Side-chain edits to a minibinder against a bacterial DUF1289 protein

The starting design is a helical minibinder of 92 residues that rests its second and fourth helices against the target, a bacterial DUF1289 domain-containing protein. All structures and binding effects here are computed rather than measured, and they may be mistaken.

Target sequence: MSMSKRTRTPCVGICSTTYGDDVCRGCKRFAQEIINWNSFSPDEREAVWQRLEKLKTQIMKSRIKILNSSKLAEGIAEYRLRIHEDLNDLCKAFELVKLTSKSFKDLTQFGIMIISPIKDLEILKEDIEKELYELSSAHYNRYFIEPINYKEIK

Starting binder sequence: GSSSSSAAIRRRFRRARRKMRRLAKKNGHSPMMIRMFENKINSLEKLGVTDLADIEEFLDELLDAASKAKSYAEVLEAMDKLHDLLERIRRR

Predicted complex (target, then binder):
Amino acid sequence: MSMSKRTRTPCVGICSTTYGDDVCRGCKRFAQEIINWNSFSPDEREAVWQRLEKLKTQIMKSRIKILNSSKLAEGIAEYRLRIHEDLNDLCKAFELVKLTSKSFKDLTQFGIMIISPIKDLEILKEDIEKELYELSSAHYNRYFIEPINYKEIK
Amino acid sequence: GSSSSSAAIRRRFRRARRKMRRLAKKNGHSPMMIRMFENKINSLEKLGVTDLADIEEFLDELLDAASKAKSYAEVLEAMDKLHDLLERIRRR
């Protein structure tokens, strides 16, 4: 199986890990991944991309439904939205909400139905960003933080 | 626990750490990845488990993962599985 190995950074401009955060509030990478990015192999960089995309997919499954993938692709092209073609449709929808939240009232022309209780795109953008940060932070704790003592069972 | 049981547990953790580092270096794991495995051993130790069968189950799974995981993606997958196992042991 050929995996597309993305060497480009997911950085979106401001890296909050320089202020001591374990997870960047912009790109949602782990601090260790950002520090080591230039030394990562293509395989290591691709693993980071796949992890972030898995989280975005998880987030969007409960919030939107893709009714028409062709309309999604056509709408992205029509409005010249900078969304990478190698993303799956749910990840494209994640990026679409971020890019369109101030300019559009709904996403039906993109073949997308919002199924979450949150219908306002600006609020939806805030919601999906917060959830991605929280999920990435939970994974950070799982992978890098030395254990908090849970021996209070007795 | 008895002093003898505690000493056996400490020896098992020391052996596991040595073997994990050897396997990880053989597989070319980065210092970051080696630390991820070390943190999992630390997690089990801090949990204070005294059941040797539970300790062996976790450490054997960890050492198997250190031996077989070849990529960062596989190391992350191993960390997820080890987290789930640690949670099951904690609930026992």
């Amino acid at each position: 199986m050929s995996m597309s190995k993305r060497t480009r950074t997911p950085c979106v401009g401001i890296c909050s890990t320089t202020y001591g955060d374990d997870v960047c509030r912009g790109c949602k990478r782990f601090a260790q991944e950002i520090i080591n990015w230039n030394s990562f192999s293509p395989d290591e960089r691709e693993a980071v991309w796949q992890r972030l995309e898995k989280l975005k997919t998880q987030i969007m499954k409960s919030r939107i439904k893709i009714l028409n993938s062709s309309k999604l692709a056509e709408g992205i092209a029509e409005y010249r939205l900078r969304i990478h073609e190698d993303l799956n449709d749910l990840c494209k929808a994640f990026e679409l909400v971020k890019l369109t939240s101030k300019s559009f009232k709904d996403l039906t022309q993109f073949g997308i139905m919002i199924i979450s209780p949150i219908k306002d795109l600006e609020i939806l953008k805030e919601d999906i960003e917060k959830e991605l940060y929280e999920l990435s932070s939970a994974h950070y704790n799982r992978y890098f933080i030395e254990p908090i003592n849970y021996k209070e069972i007795k | 626990g008895s002093s003898s049981s505690s000493a056996a547990i400490r020896r098992r953790f020391r052996r596991a750490r040595r073997k994990m580092r050897r396997l990880a270096k053989k597989n070319g794991h980065s210092p970051m990845m080696i630390r991820m495995f070390e943190n999992k051993i630390n997690s089990l130790e801090k949990l204070g488990v005294t059941d040797l069968a539970d300790i062996e189950e976790f450490l054997d799974e960890l050492l198997d993962a250190a031996s077989k995981a070849k990529s960062y993606a596989e190391v992350l997958e191993a960390m997820d599985k080890l987290h789930d196992l640690l949670e099951r042991i904690r609930r026992r």

On binder helix 2, M32 lies against target Q32, F40 and F144, M33 against target E44, and M36 against target Y143 and F144. Binder N39 and K40 hydrogen-bond to the target backbone, while S43 and K46 meet the target loop carrying E146 and P147. On helix 4, Y72 sits among target E33, E44, A47 and V48, and binder L76, M79, D80 and H83 gather around target R142 and Y143. Each candidate is built from the incumbent, the best design so far, and compared with it.

The first candidate carries L76Y and R90I, and it seems from the prediction to bind less strongly than the starting design. Binder L76 touches target Y143. Tyrosine keeps that contact, leans on target R51 and hydrogen-bonds to E33 and R51, while farther along helix 4, I90 settles against target I153, which arginine only grazed. Binder D80 stops resting on Y143. The added contacts bring no net benefit, and the two edits cannot be judged separately here.

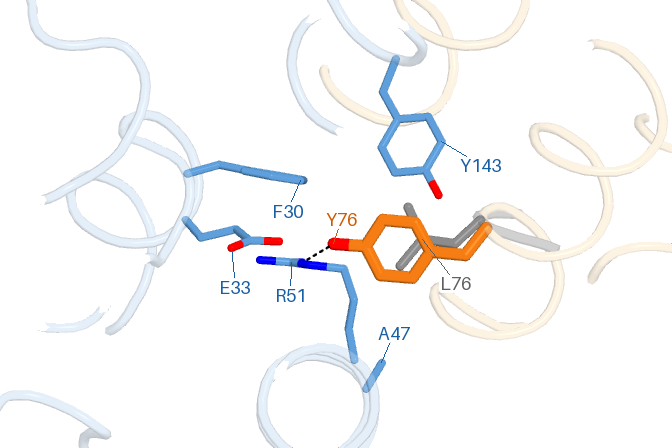
Binder edit L76Y, with the old side chain in gray, the new one in orange, and target F30, E33, A47, R51 and Y143 in blue. In every panel, a dashed line is a polar contact in that particular model; the text counts only contacts that most of the models share.

L76F, made alone, is predicted to underperform the incumbent. The ring reaches target F30 and R51 as well as Y143, and binder N39 gains contact with target F144, but binder D80 again loses its packing against Y143. One reading is that a rigid aromatic ring fits this space less comfortably than leucine.

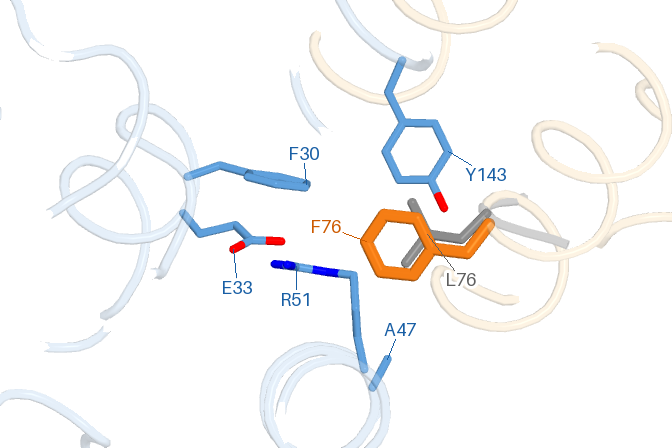
Binder edit L76F beside target F30, E33, A47, R51 and Y143.

The candidate with K46A and L76M is computed to bind far more tightly than the incumbent. On helix 2, alanine gives up the lysine's salt bridge to target E146 and its contact with P147, leaving no stable interaction. On helix 4, methionine keeps target Y143 and extends to A47, perhaps because a flexible, unbranched chain can follow the surface. Binder N39 gains packing on target F144 and binder D80 loses it on Y143, but both also happen with L76F and so do not explain the gain. Neither edit can take the credit alone, and both pass into the new incumbent.

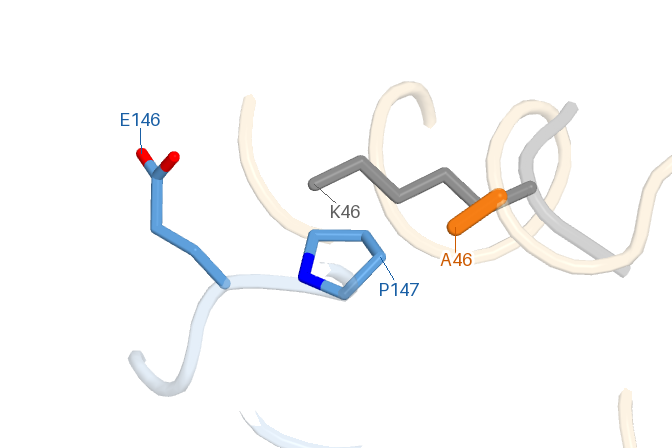
Binder edit K46A beside target E146 and P147.

If Y72N and D80E are introduced, the predicted verdict is a large impairment. In the incumbent, binder Y72 hydrogen-bonds to target E33 and lays its ring against E33, E44, A47 and V48, while binder D80 forms a salt bridge with target R142 and a hydrogen bond with Y143. Asparagine is much smaller than tyrosine, and glutamate carries the acid farther out. Either could matter, but the candidate cannot be placed reliably on the target, so its contacts are unknown.

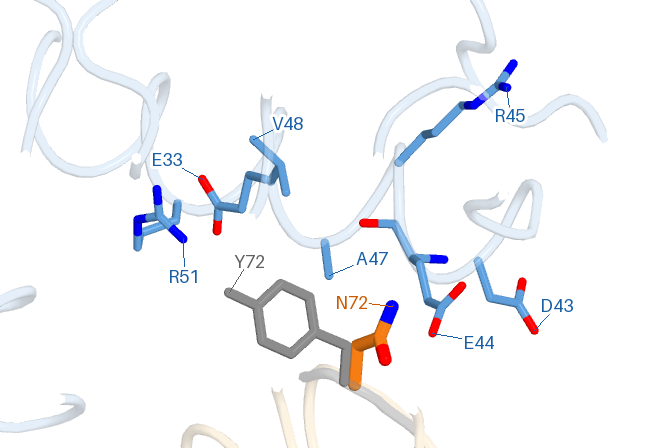
Binder edit Y72N, laid onto the earlier design's pose, near target E33, E44, A47, V48 and R51.

If Y72E and H83F are made, the binder is expected to bind much worse. No dependable arrangement of the complex emerges. Glutamate at binder position 72 would remove the ring and bring a negative charge near target E33 and E44, a plausible source of repulsion. Replacing binder H83, which rests on target R142, may also contribute.

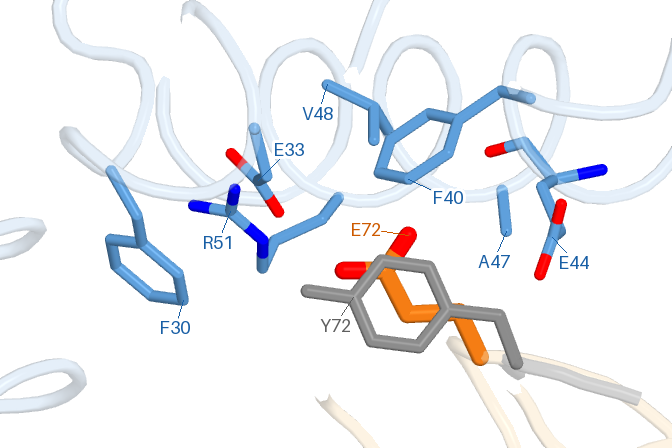
Binder edit Y72E among target F30, E33, F40, E44, A47, V48 and R51.

Following M32Y and Y72R, modelled binding is far weaker, and the binder's position is again uncertain. Arginine might look like a partner for the acidic target E33 and E44, but it may be a poor substitute for a ring over the nonpolar A47 and V48. The same candidate replaces the helix 2 methionine that touches target Q32, F40 and F144, so the cause remains ambiguous.

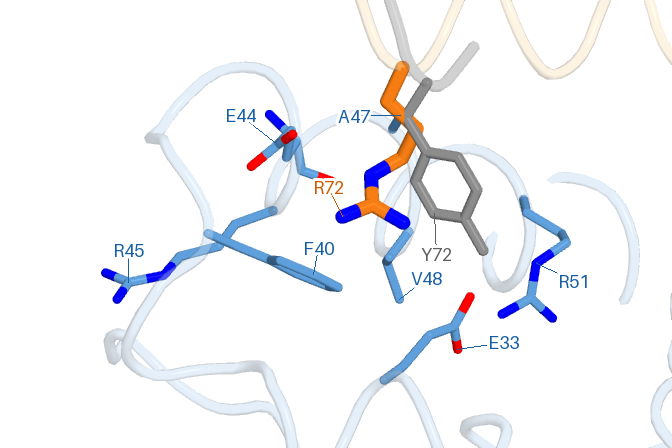
Binder edit Y72R near target E33, F40, E44, A47, V48 and R51.

It seems from the computation that the candidate with R35F and D80W binds much less strongly than the incumbent. On helix 2, F35 lies against target F144, which arginine only brushed. Binder W80 covers target H139, R142 and Y143 and still hydrogen-bonds to Y143, and binder S30 and H83 gain hydrogen bonds to target E44 and R142, respectively. The salt bridge to R142 is gone, however. That loss may outweigh all the additions, although R35F could share the blame.

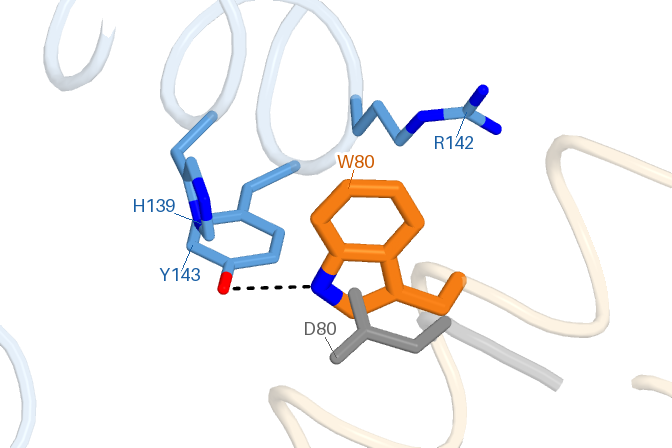
Binder edit D80W beside target H139, R142 and Y143.

Y72E on its own falls far short of the incumbent in predicted binding and yields no trustworthy pose. This edit is therefore enough to do the damage without H83F. The likely reason is that glutamate can neither cover target A47 and V48 as the ring does nor ordinarily donate a hydrogen bond to E33, whose charge it shares.

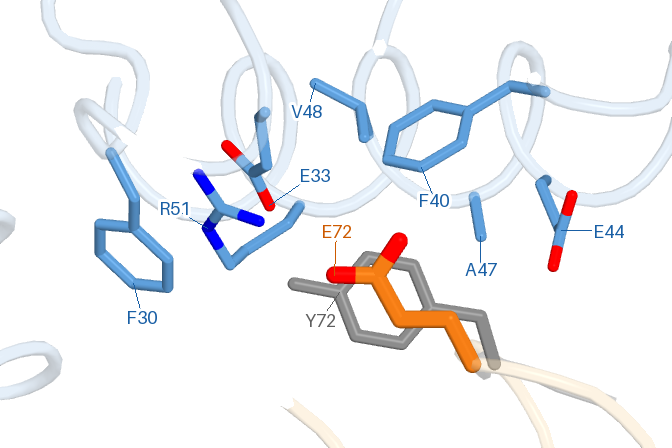
Binder edit Y72E with target E33, E44, A47, V48 and their neighbors.

The M76G candidate is computed to bind far less tightly. Binder M76 lies against target A47 and Y143, whereas glycine scarcely reaches Y143, and binder D80 loses its hydrogen bond to that tyrosine. Removing the side chain probably leaves a hollow in the interface, and glycine may also loosen helix 4.

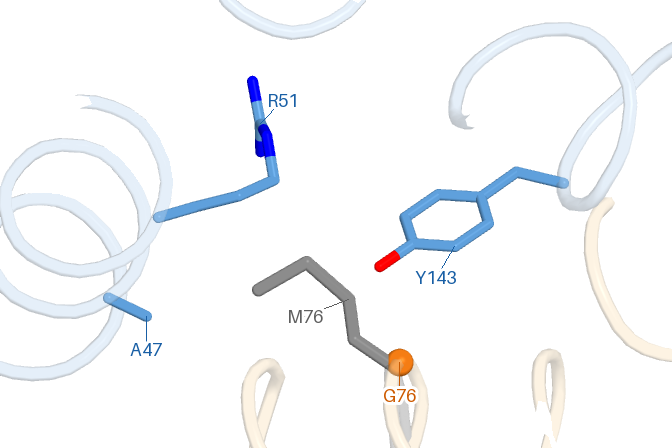
Binder edit M76G beside target A47, R51 and Y143.

With M76Y and M79F introduced, the computed verdict is a severe impairment. Binder Y76 touches target F30, R51 and Y143 and hydrogen-bonds to E33, while F79 keeps the methionine's contact with Y143. The binder shifts, parting its M36 from target Y143 and costing N39 its packing on F144 and Y72 its hydrogen bond to E33. Two rings on successive helical turns may be more bulk than the original seating allows.

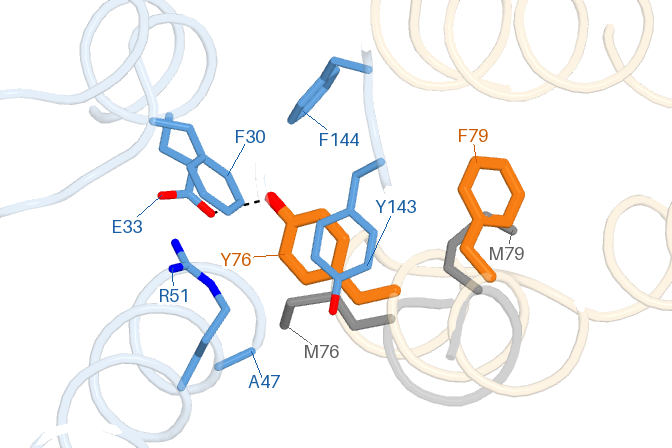
Binder edits M76Y and M79F among target F30, E33, A47, R51, Y143 and F144.

If M32Y is made alone, the binder is predicted to bind much worse. Methionine fits against target Q32, F40 and F144, but tyrosine retains only a glancing touch on F144. Binder D80 regains packing on target Y143 without making up the difference. Although this target patch is largely aromatic, it appears to accommodate a pliable chain better than another ring.

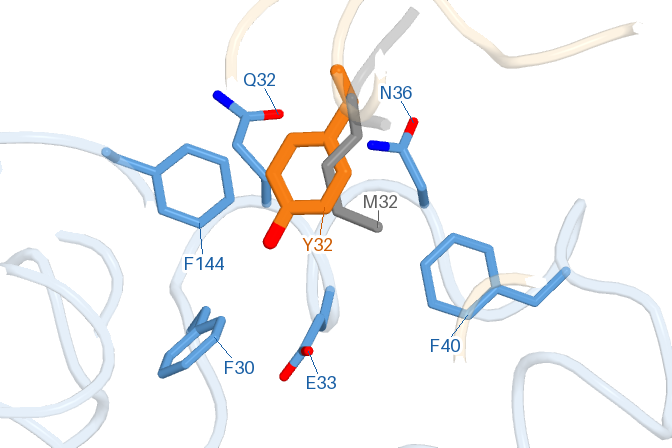
Binder edit M32Y near target F30, Q32, E33, N36, F40 and F144.

Following Y72L, the binder is expected to bind far more weakly. Leucine still touches target E44 and A47 but loses V48 and E33, including the hydrogen bond. New contacts from binder M32 to target E33 and binder M76 to target R51 do not compensate, nor does a salt bridge from binder K40 to target E146. Hydrophobic character alone seems insufficient at position 72, where the tyrosine's reach and hydroxyl may both count.

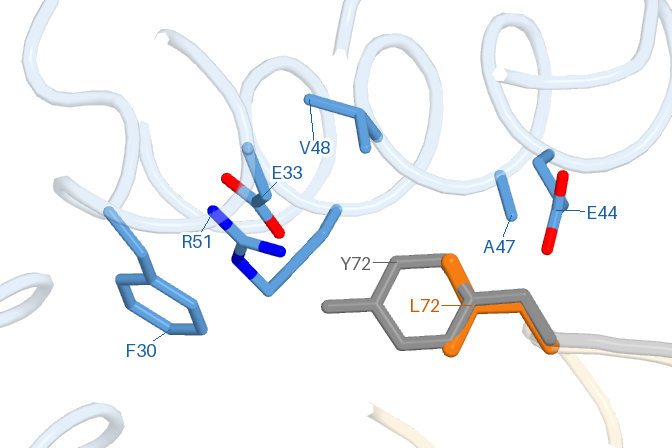
Binder edit Y72L among target F30, E33, E44, A47, V48 and R51.

The candidate pairing M33V with M76G seems, as modelled, to bind much less strongly. It shortens the binder side chain that meets target E44 and removes the one that meets A47 and Y143. Its placement is too uncertain to read contacts from. M76G is already very costly alone, so this shows only that M33V does not rescue it.

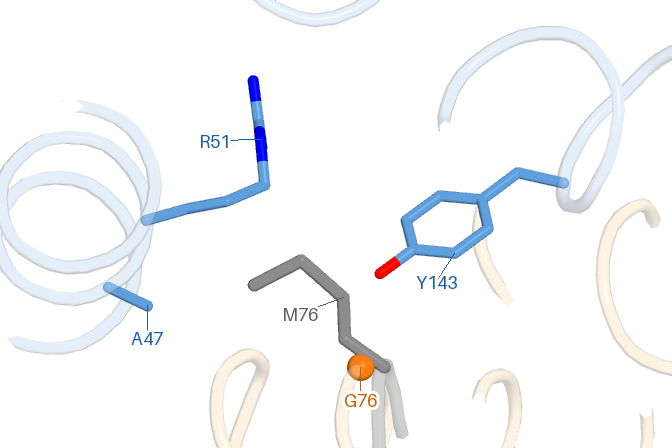
Binder edit M76G with target A47, R51 and Y143.

N39T is predicted to outperform the incumbent. On helix 2, asparagine touches target F144 and hydrogen-bonds to its backbone. Threonine gives up that bond and lies against both Y143 and F144, where its methyl group plausibly suits the aromatic surface. Elsewhere, binder K40 gains a salt bridge and H83 a hydrogen bond to target E146, and binder D80 rests on Y143 again. The benefit belongs to this edit, though it may be partly indirect, and N39T joins K46A and L76M in the incumbent.

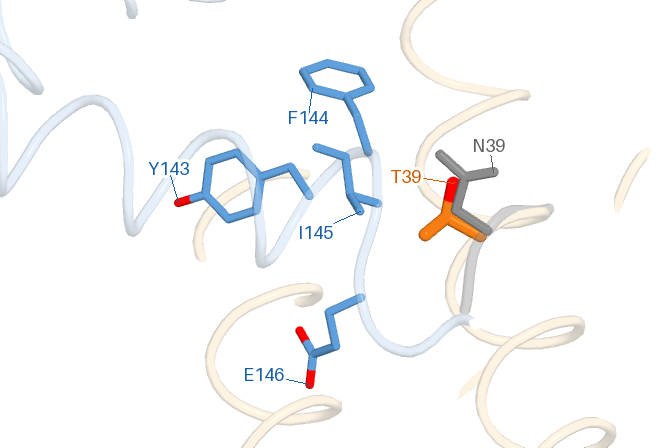
Binder edit N39T beside target Y143, F144, I145 and E146.

The D80V candidate is computed to bind far less tightly than this new incumbent, and no reliable complex is obtained. Valine cannot supply the aspartate's salt bridge to target R142 or its hydrogen bond to Y143, and it is not an especially good helix former. Together with the candidate containing D80W, this suggests that the acid matters.

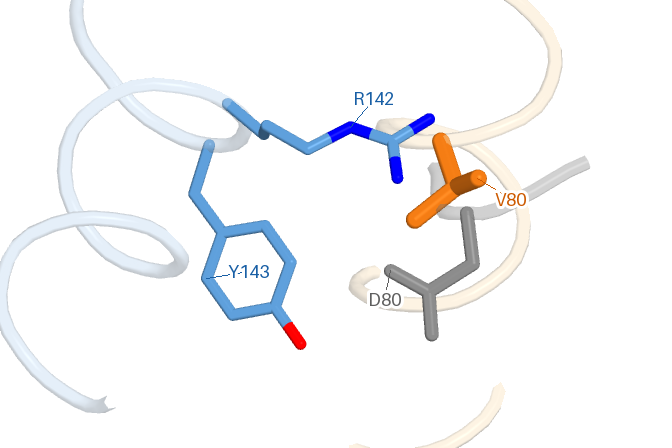
Binder edit D80V beside target R142 and Y143.

If M33R is introduced, the predicted verdict is essentially no change, and the incumbent stays. On helix 2, arginine replaces the methionine's packing against target E44 with a salt bridge. Meanwhile binder Y72 loses contact with E44, and binder K40 and H83 lose their polar links to target E146. The gain and the losses may roughly cancel.

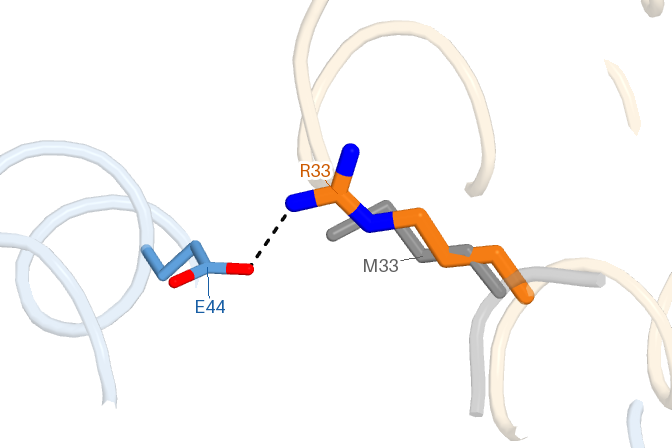
Binder edit M33R beside target E44.

If M76Y is made alone, the binder is expected to bind much worse. In this incumbent, methionine touches target A47, R51 and Y143. Tyrosine keeps those partners and adds hydrogen bonds to E33 and R51, yet binder D80 loses its packing on Y143, and binder K40 and H83 let go of target E146. Since M33R sheds the same E146 links at little predicted cost, a poor fit of the ring is the likelier explanation, in line with the other aromatic candidates at position 76.

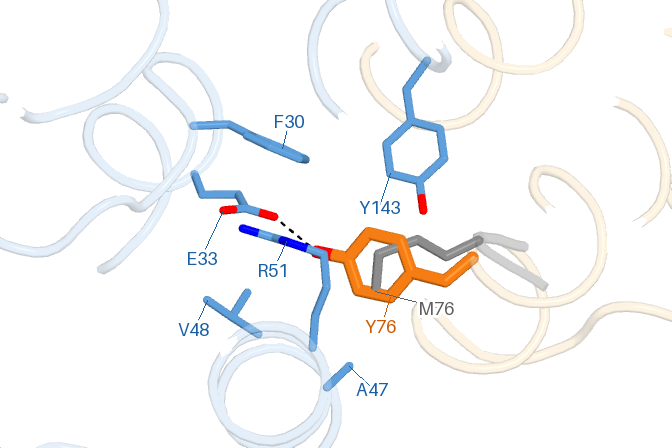
Binder edit M76Y among target F30, E33, A47, V48, R51 and Y143.

The best design overall carries N39T, K46A and L76M. It is predicted to bind far better than the starting design, and its interface is modelled with confidence.

Final binder sequence: GSSSSSAAIRRRFRRARRKMRRLAKKNGHSPMMIRMFETKINSLEALGVTDLADIEEFLDELLDAASKAKSYAEVMEAMDKLHDLLERIRRR

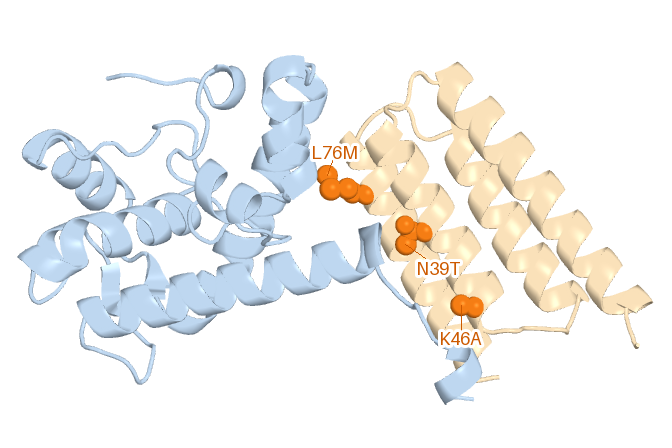
The whole final complex, with the target in pale blue, the binder in pale orange, and the side chains from N39T, K46A and L76M as orange spheres.

Against this target, the predictions favor a binder that covers Y143 and F144 with modestly sized, mostly nonpolar side chains and holds specific polar contacts on either side. On binder helix 4, that means tyrosine at 72 to span target E33, E44, A47 and V48, flexible methionine at 76, and aspartate at 80 to engage target R142 and Y143. On helix 2, they favor methionine at 32 and threonine at 39 against the target's aromatic rings. Binder position 33 accepts methionine or arginine, and the salt bridge from position 46 appears dispensable, although alanine there is tested only alongside L76M.

The predictions disfavor replacing binder Y72, putting a ring or glycine at 76, putting tyrosine at 32, and removing the acid at 80. They also give little reason to add bulk for the sake of extra contacts, since several candidates reach new target residues and are still expected to bind more weakly.